# Editing a minibinder against nitrogen regulatory protein P-II

The target, nitrogen regulatory protein P-II: MPTSLIVSIVRKGWGDTVLTASKKAGAHGGTVMLGRGVGIHENQSILGIAIEPEKEIVLTLVYTDAADAILDAIVTAAKLDEPGNGLAFVVPVSRLEGVPHVLGHGGDKSA

The starting 64-residue minibinder: MDLEYLLDLLASQNEEEGEVKVKGLEEDKKYIYDLPNPKDGTVIRLTIVKKDGKSTVKIKKFKQ

Co-folded model of the target and the binder:
Amino acid sequence: MPTSLIVSIVRKGWGDTVLTASKKAGAHGGTVMLGRGVGIHENQSILGIAIEPEKEIVLTLVYTDAADAILDAIVTAAKLDEPGNGLAFVVPVSRLEGVPHVLGHGGDKSA
Amino acid sequence: MDLEYLLDLLASQNEEEGEVKVKGLEEDKKYIYDLPNPKDGTVIRLTIVKKDGKSTVKIKKFKQ
């Protein structure tokens, strides 16, 4: 059964909410980590100080055919439909049973 | 679930790019996030771009 990884990038304090919602929706498991935004704040220097906004990042392992439903649960729980609350997306994680055909544009495999 | 395991799964997509379902993105904007791996000092950089109504993610692992 193919698996995917859901990556959710949310504001500080929202990681556990996302993780809980994903598990209730059927995720195998996951964890919360700290991460940083880079390069999306070109002119966000205030008083000459560079800003590195901290984010909470939730990594959730799911079956690929359940990924959309679990993603929707995460979107609802973290209110990702509202701008500025964060984002979430699904990354297929390949198994030896198949090739990573969707993400195979890495260069040397397309020749 | 172990953070290292999940980071290794994500890193297996190094240099890959794919279309994703994303909410909260603005058209023609680039979003970059760094996910540091405390065990080996590597960083996974996620670059997310919305273009022509489609969102794509590029995943790159580097040492920093």
């Amino acid at each position: 059964m193919p698996t995917s990884l859901i990556v959710s990038i949310v504001r500080k304090g929202w990681g556990d909410t996302v993780l809980t919602a994903s598990k209730k929706a059927g995720a195998h498991g996951g964890t919360v980590m700290l991460g940083r935004g880079v390069g999306i704040h070109e002119n966000q220097s205030i008083l000459g100080i560079a800003i590195e906004p901290e984010k909470e990042i939730v990594l959730t392992l799911v079956y690929t055919d359940a990924a959309d439903a679990i993603l929707d649960a995460i979107v609802t729980a973290a209110k990702l439909d509202e701008p500025g609350n964060g984002l979430a997306f699904v990354v297929p994680v390949s198994r030896l049973e198949g090739v990573p055909h969707v993400l195979g544009h890495g260069g040397d495999k397309s020749a | 679930m172990d953070l290292e395991y999940l980071l290794d799964l994500l890193a297996s997509q190094n240099e890959e790019e794919g279309e994703v379902k994303v909410k909260g993105l603005e058209e023609d904007k680039k979003y970059i996030y760094d996910l540091p791996n405390p065990k080996d000092g590597t960083v996974i950089r996620l670059t997310i771009v919305k273009k022509d109504g489609k969102s794509t993610v590029k995943i790159k692992k580097f040492k920093q």

The site is a largely hydrophobic sheet. The binder's helix lies across target Leu5, Thr31, Leu59 and Leu61, while its second strand pairs with the backbone of target Arg36 and Val38. Other binder side chains cover target Leu87 and Phe89, and two loop lysines reach target Asp72 and Asp81.

All structures and binding outcomes here are computed predictions, not measurements.

## Design 1: K23L and L35F

Q: What do K23L in a loop and L35F in the second strand do?

A: Predicted affinity decreases. Binder Leu23 gains a backbone hydrogen bond to target Ala88 but gives up lysine's salt bridge to Asp81. Binder Phe35 touches target Met33 and Ile57, just as leucine does. Either the lost charge or the added bulk could be responsible.

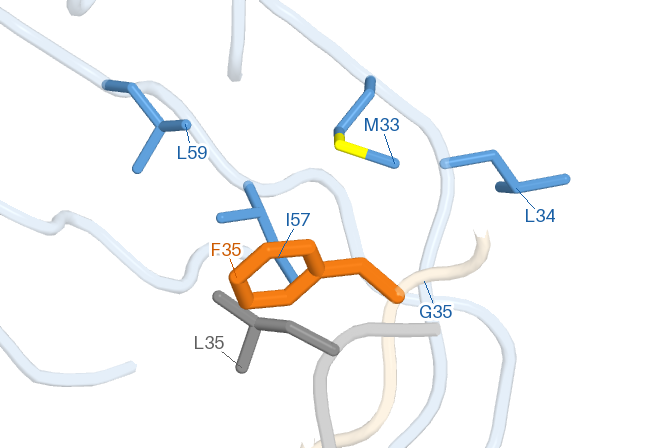
L35F near target Met33 and Ile57, with the old side chain gray, the new one orange and target residues blue. Throughout, dashed lines are the polar contacts of just the one model drawn; the text counts only contacts that most of the models share.

## Design 2: Q13E and E17M

Q: How do Q13E in the helix and E17M in the first strand fare?

A: The pair is predicted to be tolerated. Binder Met17 adds a contact with target Val91, while position 13 loses its hydrogen bond to the backbone of target Pro92. The effects may cancel.

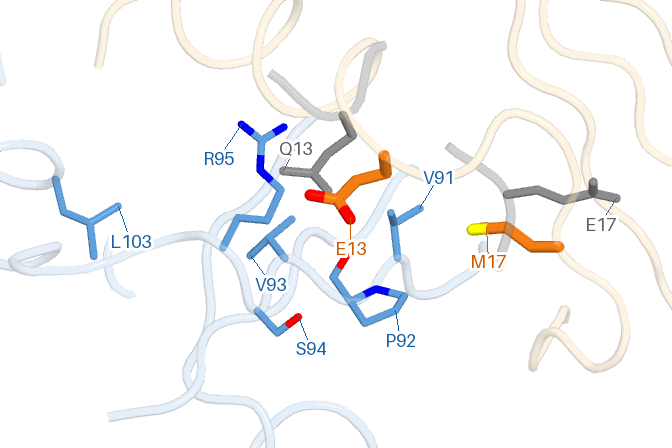
Q13E and E17M beside target Val91, Pro92 and Val93.

## Design 3: E17F and Y31I

Q: What about two strand edits, E17F and Y31I?

A: Predicted binding hardly changes. Binder Phe17 rests on target Val91 and Pro92, where glutamate has no steady contact. Binder Ile31, however, loses tyrosine's packing against target Ile40 and only grazes Leu87.

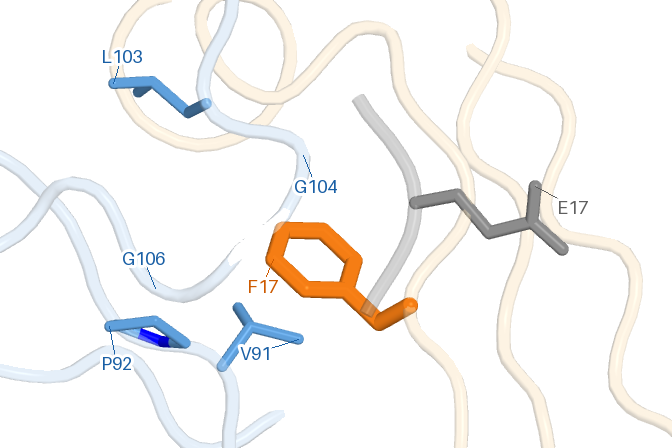
E17F near target Val91 and Pro92.

## Design 4: K30M

Q: Does K30M in the second strand matter?

A: The prediction stays level. Binder Lys30 only brushes target Ile40, and methionine is similarly loose against Ile40, Glu42 and Asn43, suggesting a peripheral position.

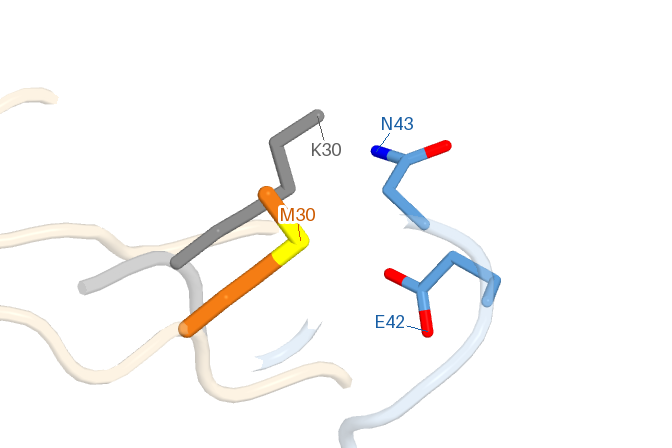
K30M with target Glu42 and Asn43.

## Design 5: L35K and V57A

Q: What follows from L35K and V57A, in the second and fourth strands?

A: They are predicted to be severely damaging, and no reliable bound arrangement emerges. Originally, binder Leu35 sits against target Met33 and Ile57, and binder Val57 against target Phe89. Putting a charge on one greasy patch while uncovering another plausibly explains the loss.

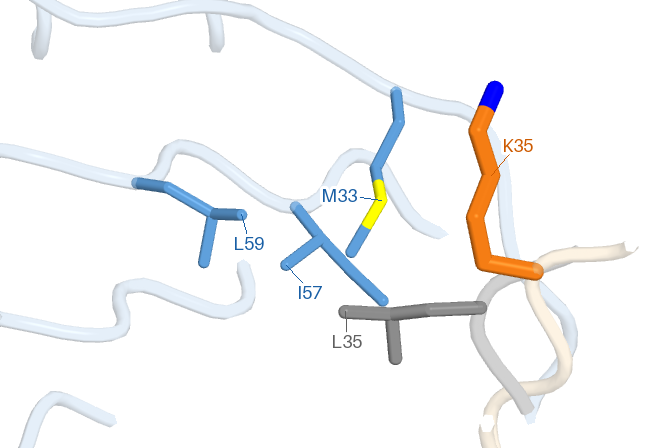
L35K near target Met33, Ile57 and Leu59.

## Design 6: E17T and I32V

Q: Where do the strand edits E17T and I32V leave the binder?

A: Predicted affinity is about the same. Binder Thr17, like glutamate, finds no steady partner. Binder Val32 keeps isoleucine's packing and backbone hydrogen bond with target Val38, as expected if strand pairing depends mostly on the main chain.

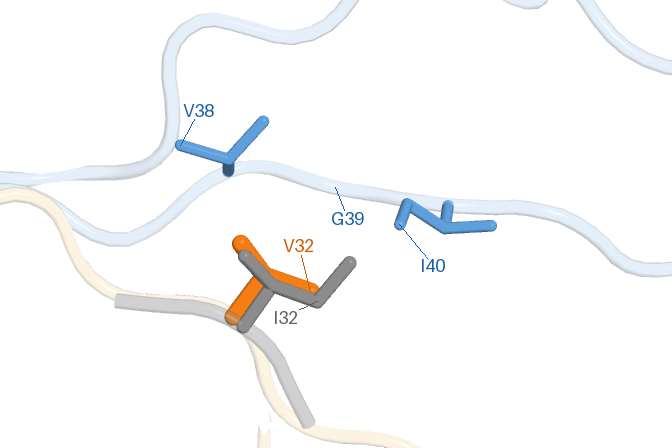
I32V beside target Val38, Gly39 and Ile40.

## Design 7: L3N and K23N

Q: How does the binder respond to L3N in the helix and K23N in the loop?

A: It comes out even in the prediction. Binder Asn3 keeps leucine's contacts with target Thr31 and Met33. Binder Asn23 replaces the salt bridge to target Asp81 with a hydrogen bond, which may be an adequate substitute.

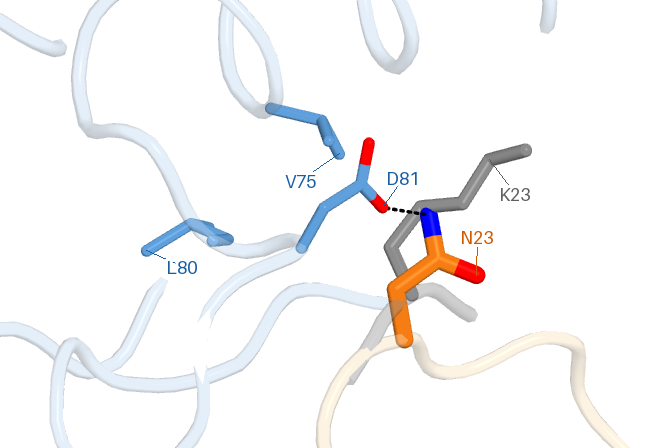
K23N near target Val75, Leu80 and Asp81.

## Design 8: L9F and E16L

Q: What happens with L9F in the helix and E16L in the first strand?

A: Modelled binding is essentially unchanged. Binder position 9 leaves target Leu61 for Leu5, Val91, Val93 and Leu96, and binder Leu16 newly reaches target Val91. Elsewhere the helix loses contacts with target Thr31 and Leu59, perhaps offsetting the extra packing.

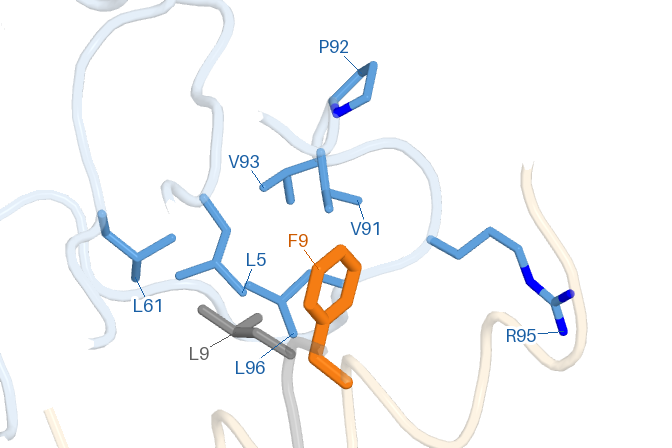
L9F among target Leu5, Leu61, Val91, Val93 and Leu96.

## Design 9: L6P and L9H

Q: What do L6P and L9H do within the helix?

A: Predicted affinity decreases sharply, and the binder shifts. Binder Pro6 keeps target Thr31 and Leu59 but loses Gly30, while binder His9 trades target Leu61 for Val93. Proline lacks the backbone hydrogen that helices use for bonding, and histidine is more polar than leucine, so both may contribute.

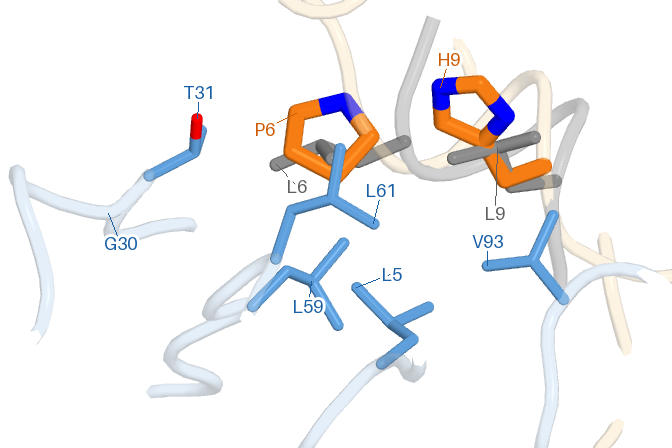
L6P and L9H with target Thr31, Leu59, Leu61 and Val93.

## Design 10: L10S and E17K

Q: How do the helix edit L10S and the strand edit E17K fare?

A: They are predicted to weaken binding. Binder Leu10 nestles against target Leu5, Val7 and Val91, whereas serine, in a shifted complex, only grazes Leu96. Binder Lys17 scarcely reaches target Arg95. Since other replacements at position 17 appear tolerated, the lost leucine is the likelier cause.

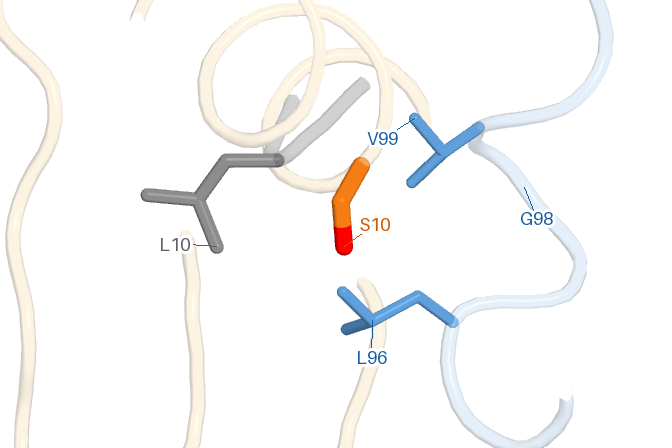
L10S near target Leu96, Gly98 and Val99, with the old binder laid onto the new pose.

## Design 11: L6R and G24R

Q: What about two arginines, L6R in the helix and G24R in the loop?

A: This design falls far behind in the prediction and cannot be confidently placed. Binder Leu6 normally covers target Gly30, Thr31 and Leu59, probably a poor home for a long, charged side chain. Binder Gly24, lightly touching target Leu80 and Gly86, may also lack room to grow.

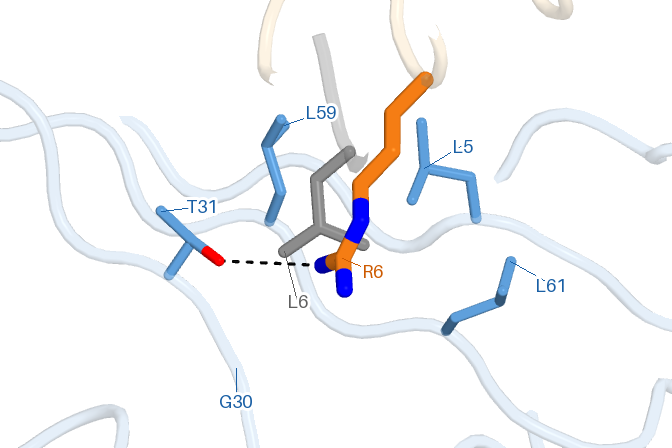
L6R near target Gly30, Thr31 and Leu59.

## Design 12: L9I and K21P

Q: What comes of L9I in the helix and K21P in the loop?

A: Predicted affinity increases, and this replaces the starting binder as the best design so far. Binder Ile9 meets target Leu5 and Val93 instead of Leu61. Binder Pro21 gives up lysine's contact with target Leu71 and salt bridge to Asp72, only skimming Ala88 and Phe89. Isoleucine's branching may fit better, or proline may steady the loop.

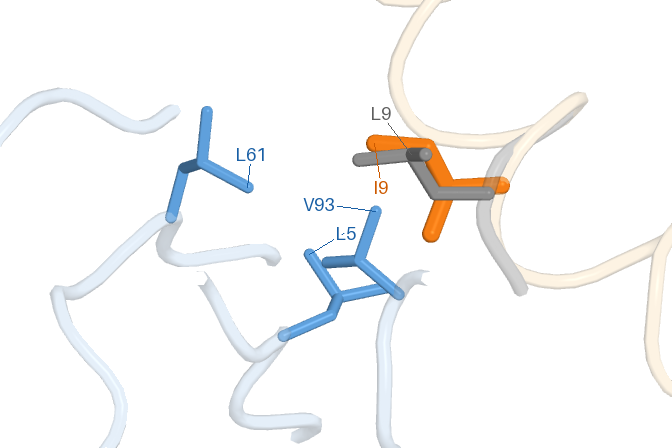
L9I with target Leu5, Leu61 and Val93.

## Design 13: Q13L and P21K

Q: What happens when the helix edit Q13L accompanies the reversal P21K?

A: The prediction barely moves, so neither is kept. Binder Leu13 touches target Val91, as glutamine does. Binder Lys21 replaces proline's faint contacts with a salt bridge to target Asp68 and a backbone hydrogen bond to Val90. Proline therefore seems dispensable, at least alongside Leu13.

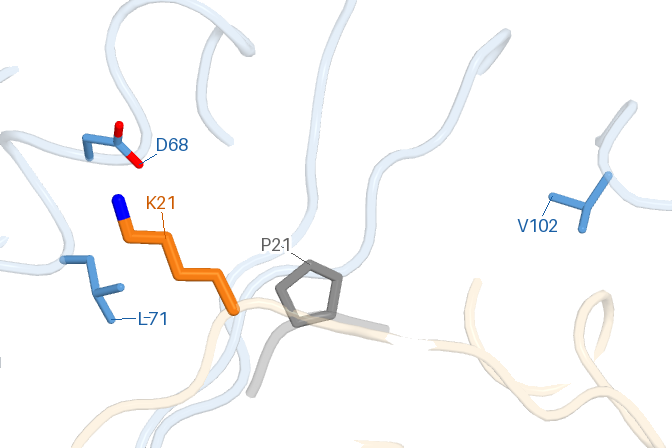
P21K near target Asp68 and Leu71.

## Design 14: I48Q and V57W

Q: How do I48Q and V57W, in the third and fourth strands, perform?

A: They are predicted to weaken binding greatly. Binder Gln48 loses isoleucine's contact with target Leu87, while binder Trp57 spans target Leu87 as well as valine's partner, Phe89. A polar group and a bulky ring may disturb this hydrophobic patch or the binder's own fold.

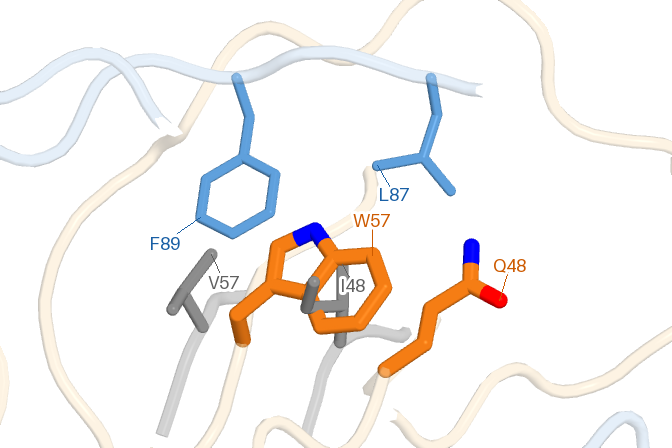
V57W and I48Q beside target Leu87 and Phe89.

## Design 15: D40A

Q: Does the loop edit D40A make a difference?

A: It is predicted to be advantageous and joins L9I and K21P in the best design so far. Neither aspartate nor alanine touches the target steadily here, so the contacts do not explain the gain.

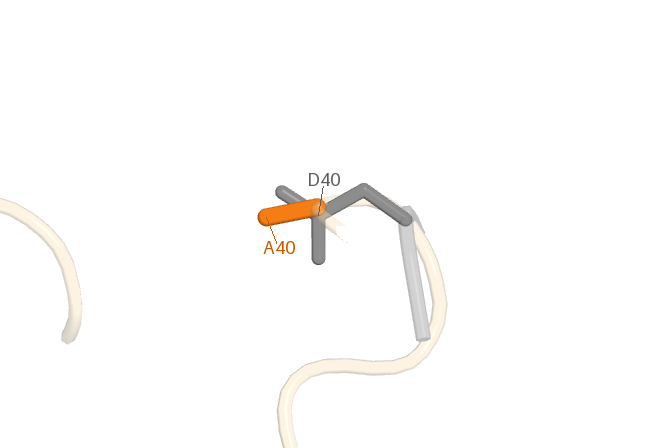
D40A, with no target residue close enough to draw.

## Design 16: I9L

Q: What does the helix reversal I9L do on its own?

A: It comes out behind in the prediction, so binder Ile9 stays. Leucine keeps target Val93 but exchanges Leu5 for Leu61. Because the two side chains are equal in size, shape is the likely difference in this setting.

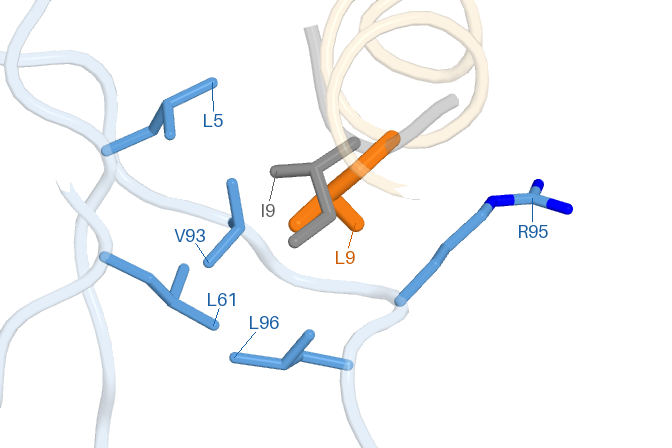
I9L near target Leu5, Leu61 and Val93.

## Design 17: L6K and L10M

Q: Where do the helix edits L6K and L10M lead?

A: Predicted affinity drops steeply, and the binder moves. Binder position 6 leaves target Thr31 and Leu59 for Leu61 and Leu96, while position 10 leaves target Leu5 and Val7 for Val91 and Val93. Each replacement of binder Leu6 coincides with a large predicted loss, although always alongside another edit.

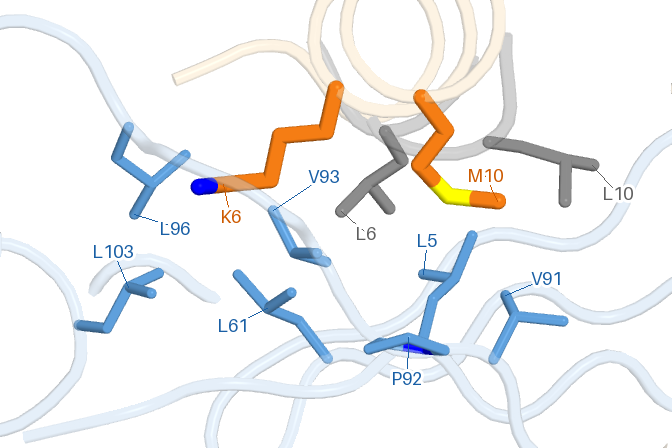
L6K and L10M among target Leu61, Val91, Val93 and Leu96.

## Design 18: G18L and K23R

Q: What do G18L in the first strand and K23R in the loop change?

A: The pair is predicted to strengthen binding, and both enter the best design so far. The binder shifts, and its Leu18 reaches target Val91, where glycine has no steady contact. Binder Arg23 leaves target Asp81 to lie along Leu71 and Val75, forming a salt bridge with Asp72 and a backbone hydrogen bond with Ala88. Either edit could supply the gain.

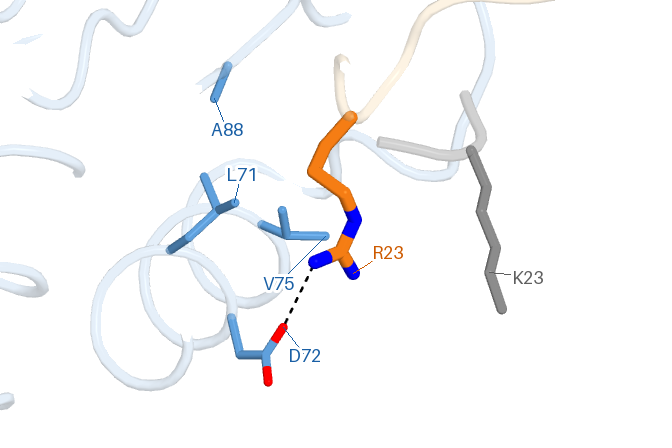
K23R with target Leu71, Asp72, Val75 and Ala88, with the old binder laid onto the new pose.

## Design 19: I9L and K30E

Q: How does I9L fare now, together with the strand edit K30E?

A: The combination is predicted to be tolerated, without a gain, and is not kept. Binder Leu9 loses target Leu5 and only brushes Leu61 and Val93, while binder Glu30 loses a faint contact with target His41. Binder Leu10 picks up target Val91, which may compensate.

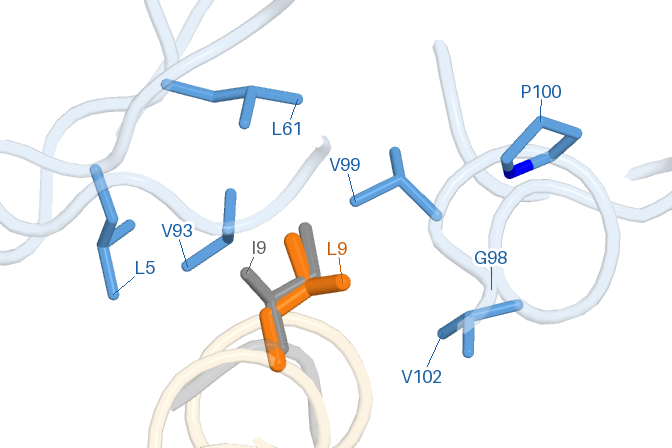
I9L beside target Leu5, Leu61 and Val93.

## The resulting binder

Design 18 is the best overall. It carries L9I, G18L, K21P, K23R and D40A, and comes out far ahead of the start in the prediction, with a confidently modelled interface.

Its sequence: MDLEYLLDILASQNEEELEVPVRGLEEDKKYIYDLPNPKAGTVIRLTIVKKDGKSTVKIKKFKQ

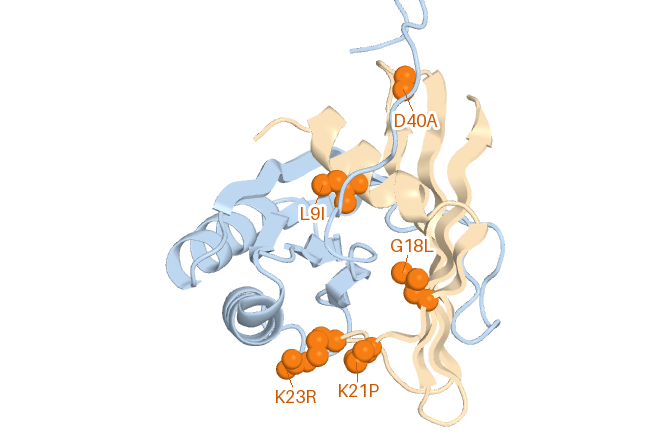
The final complex, with the target pale blue, the binder pale orange and side chains that differ from the start as orange spheres.

## What P-II wants from a binder

The predictions favor a hydrophobic helix face, with binder Leu6 on target Thr31 and Leu59, and binder Leu10 on target Leu5. Isoleucine suits position 9, though its edge over leucine appears to depend on context.

They also favor moderately sized nonpolar side chains on the strands: binder Leu35 against target Met33 and Ile57, and binder Ile48 and Val57 over the patch formed by target Leu87 and Phe89. Binder positions 32 and 34 supply backbone pairing with target Val38 and Arg36.

Around that core, the favored design combines binder Leu18 on target Val91 with binder Arg23, whose long chain and positive tip suit target Leu71, Val75 and Asp72. Alanine is preferred to aspartate at binder position 40 for unclear reasons, while positions 17 and 30 seem permissive.

The predictions argue against charge or proline at binder position 6, polar residues at 10, 35 and 48, and much smaller or larger side chains at 57. These warnings all come from paired edits, so each position's share remains an inference.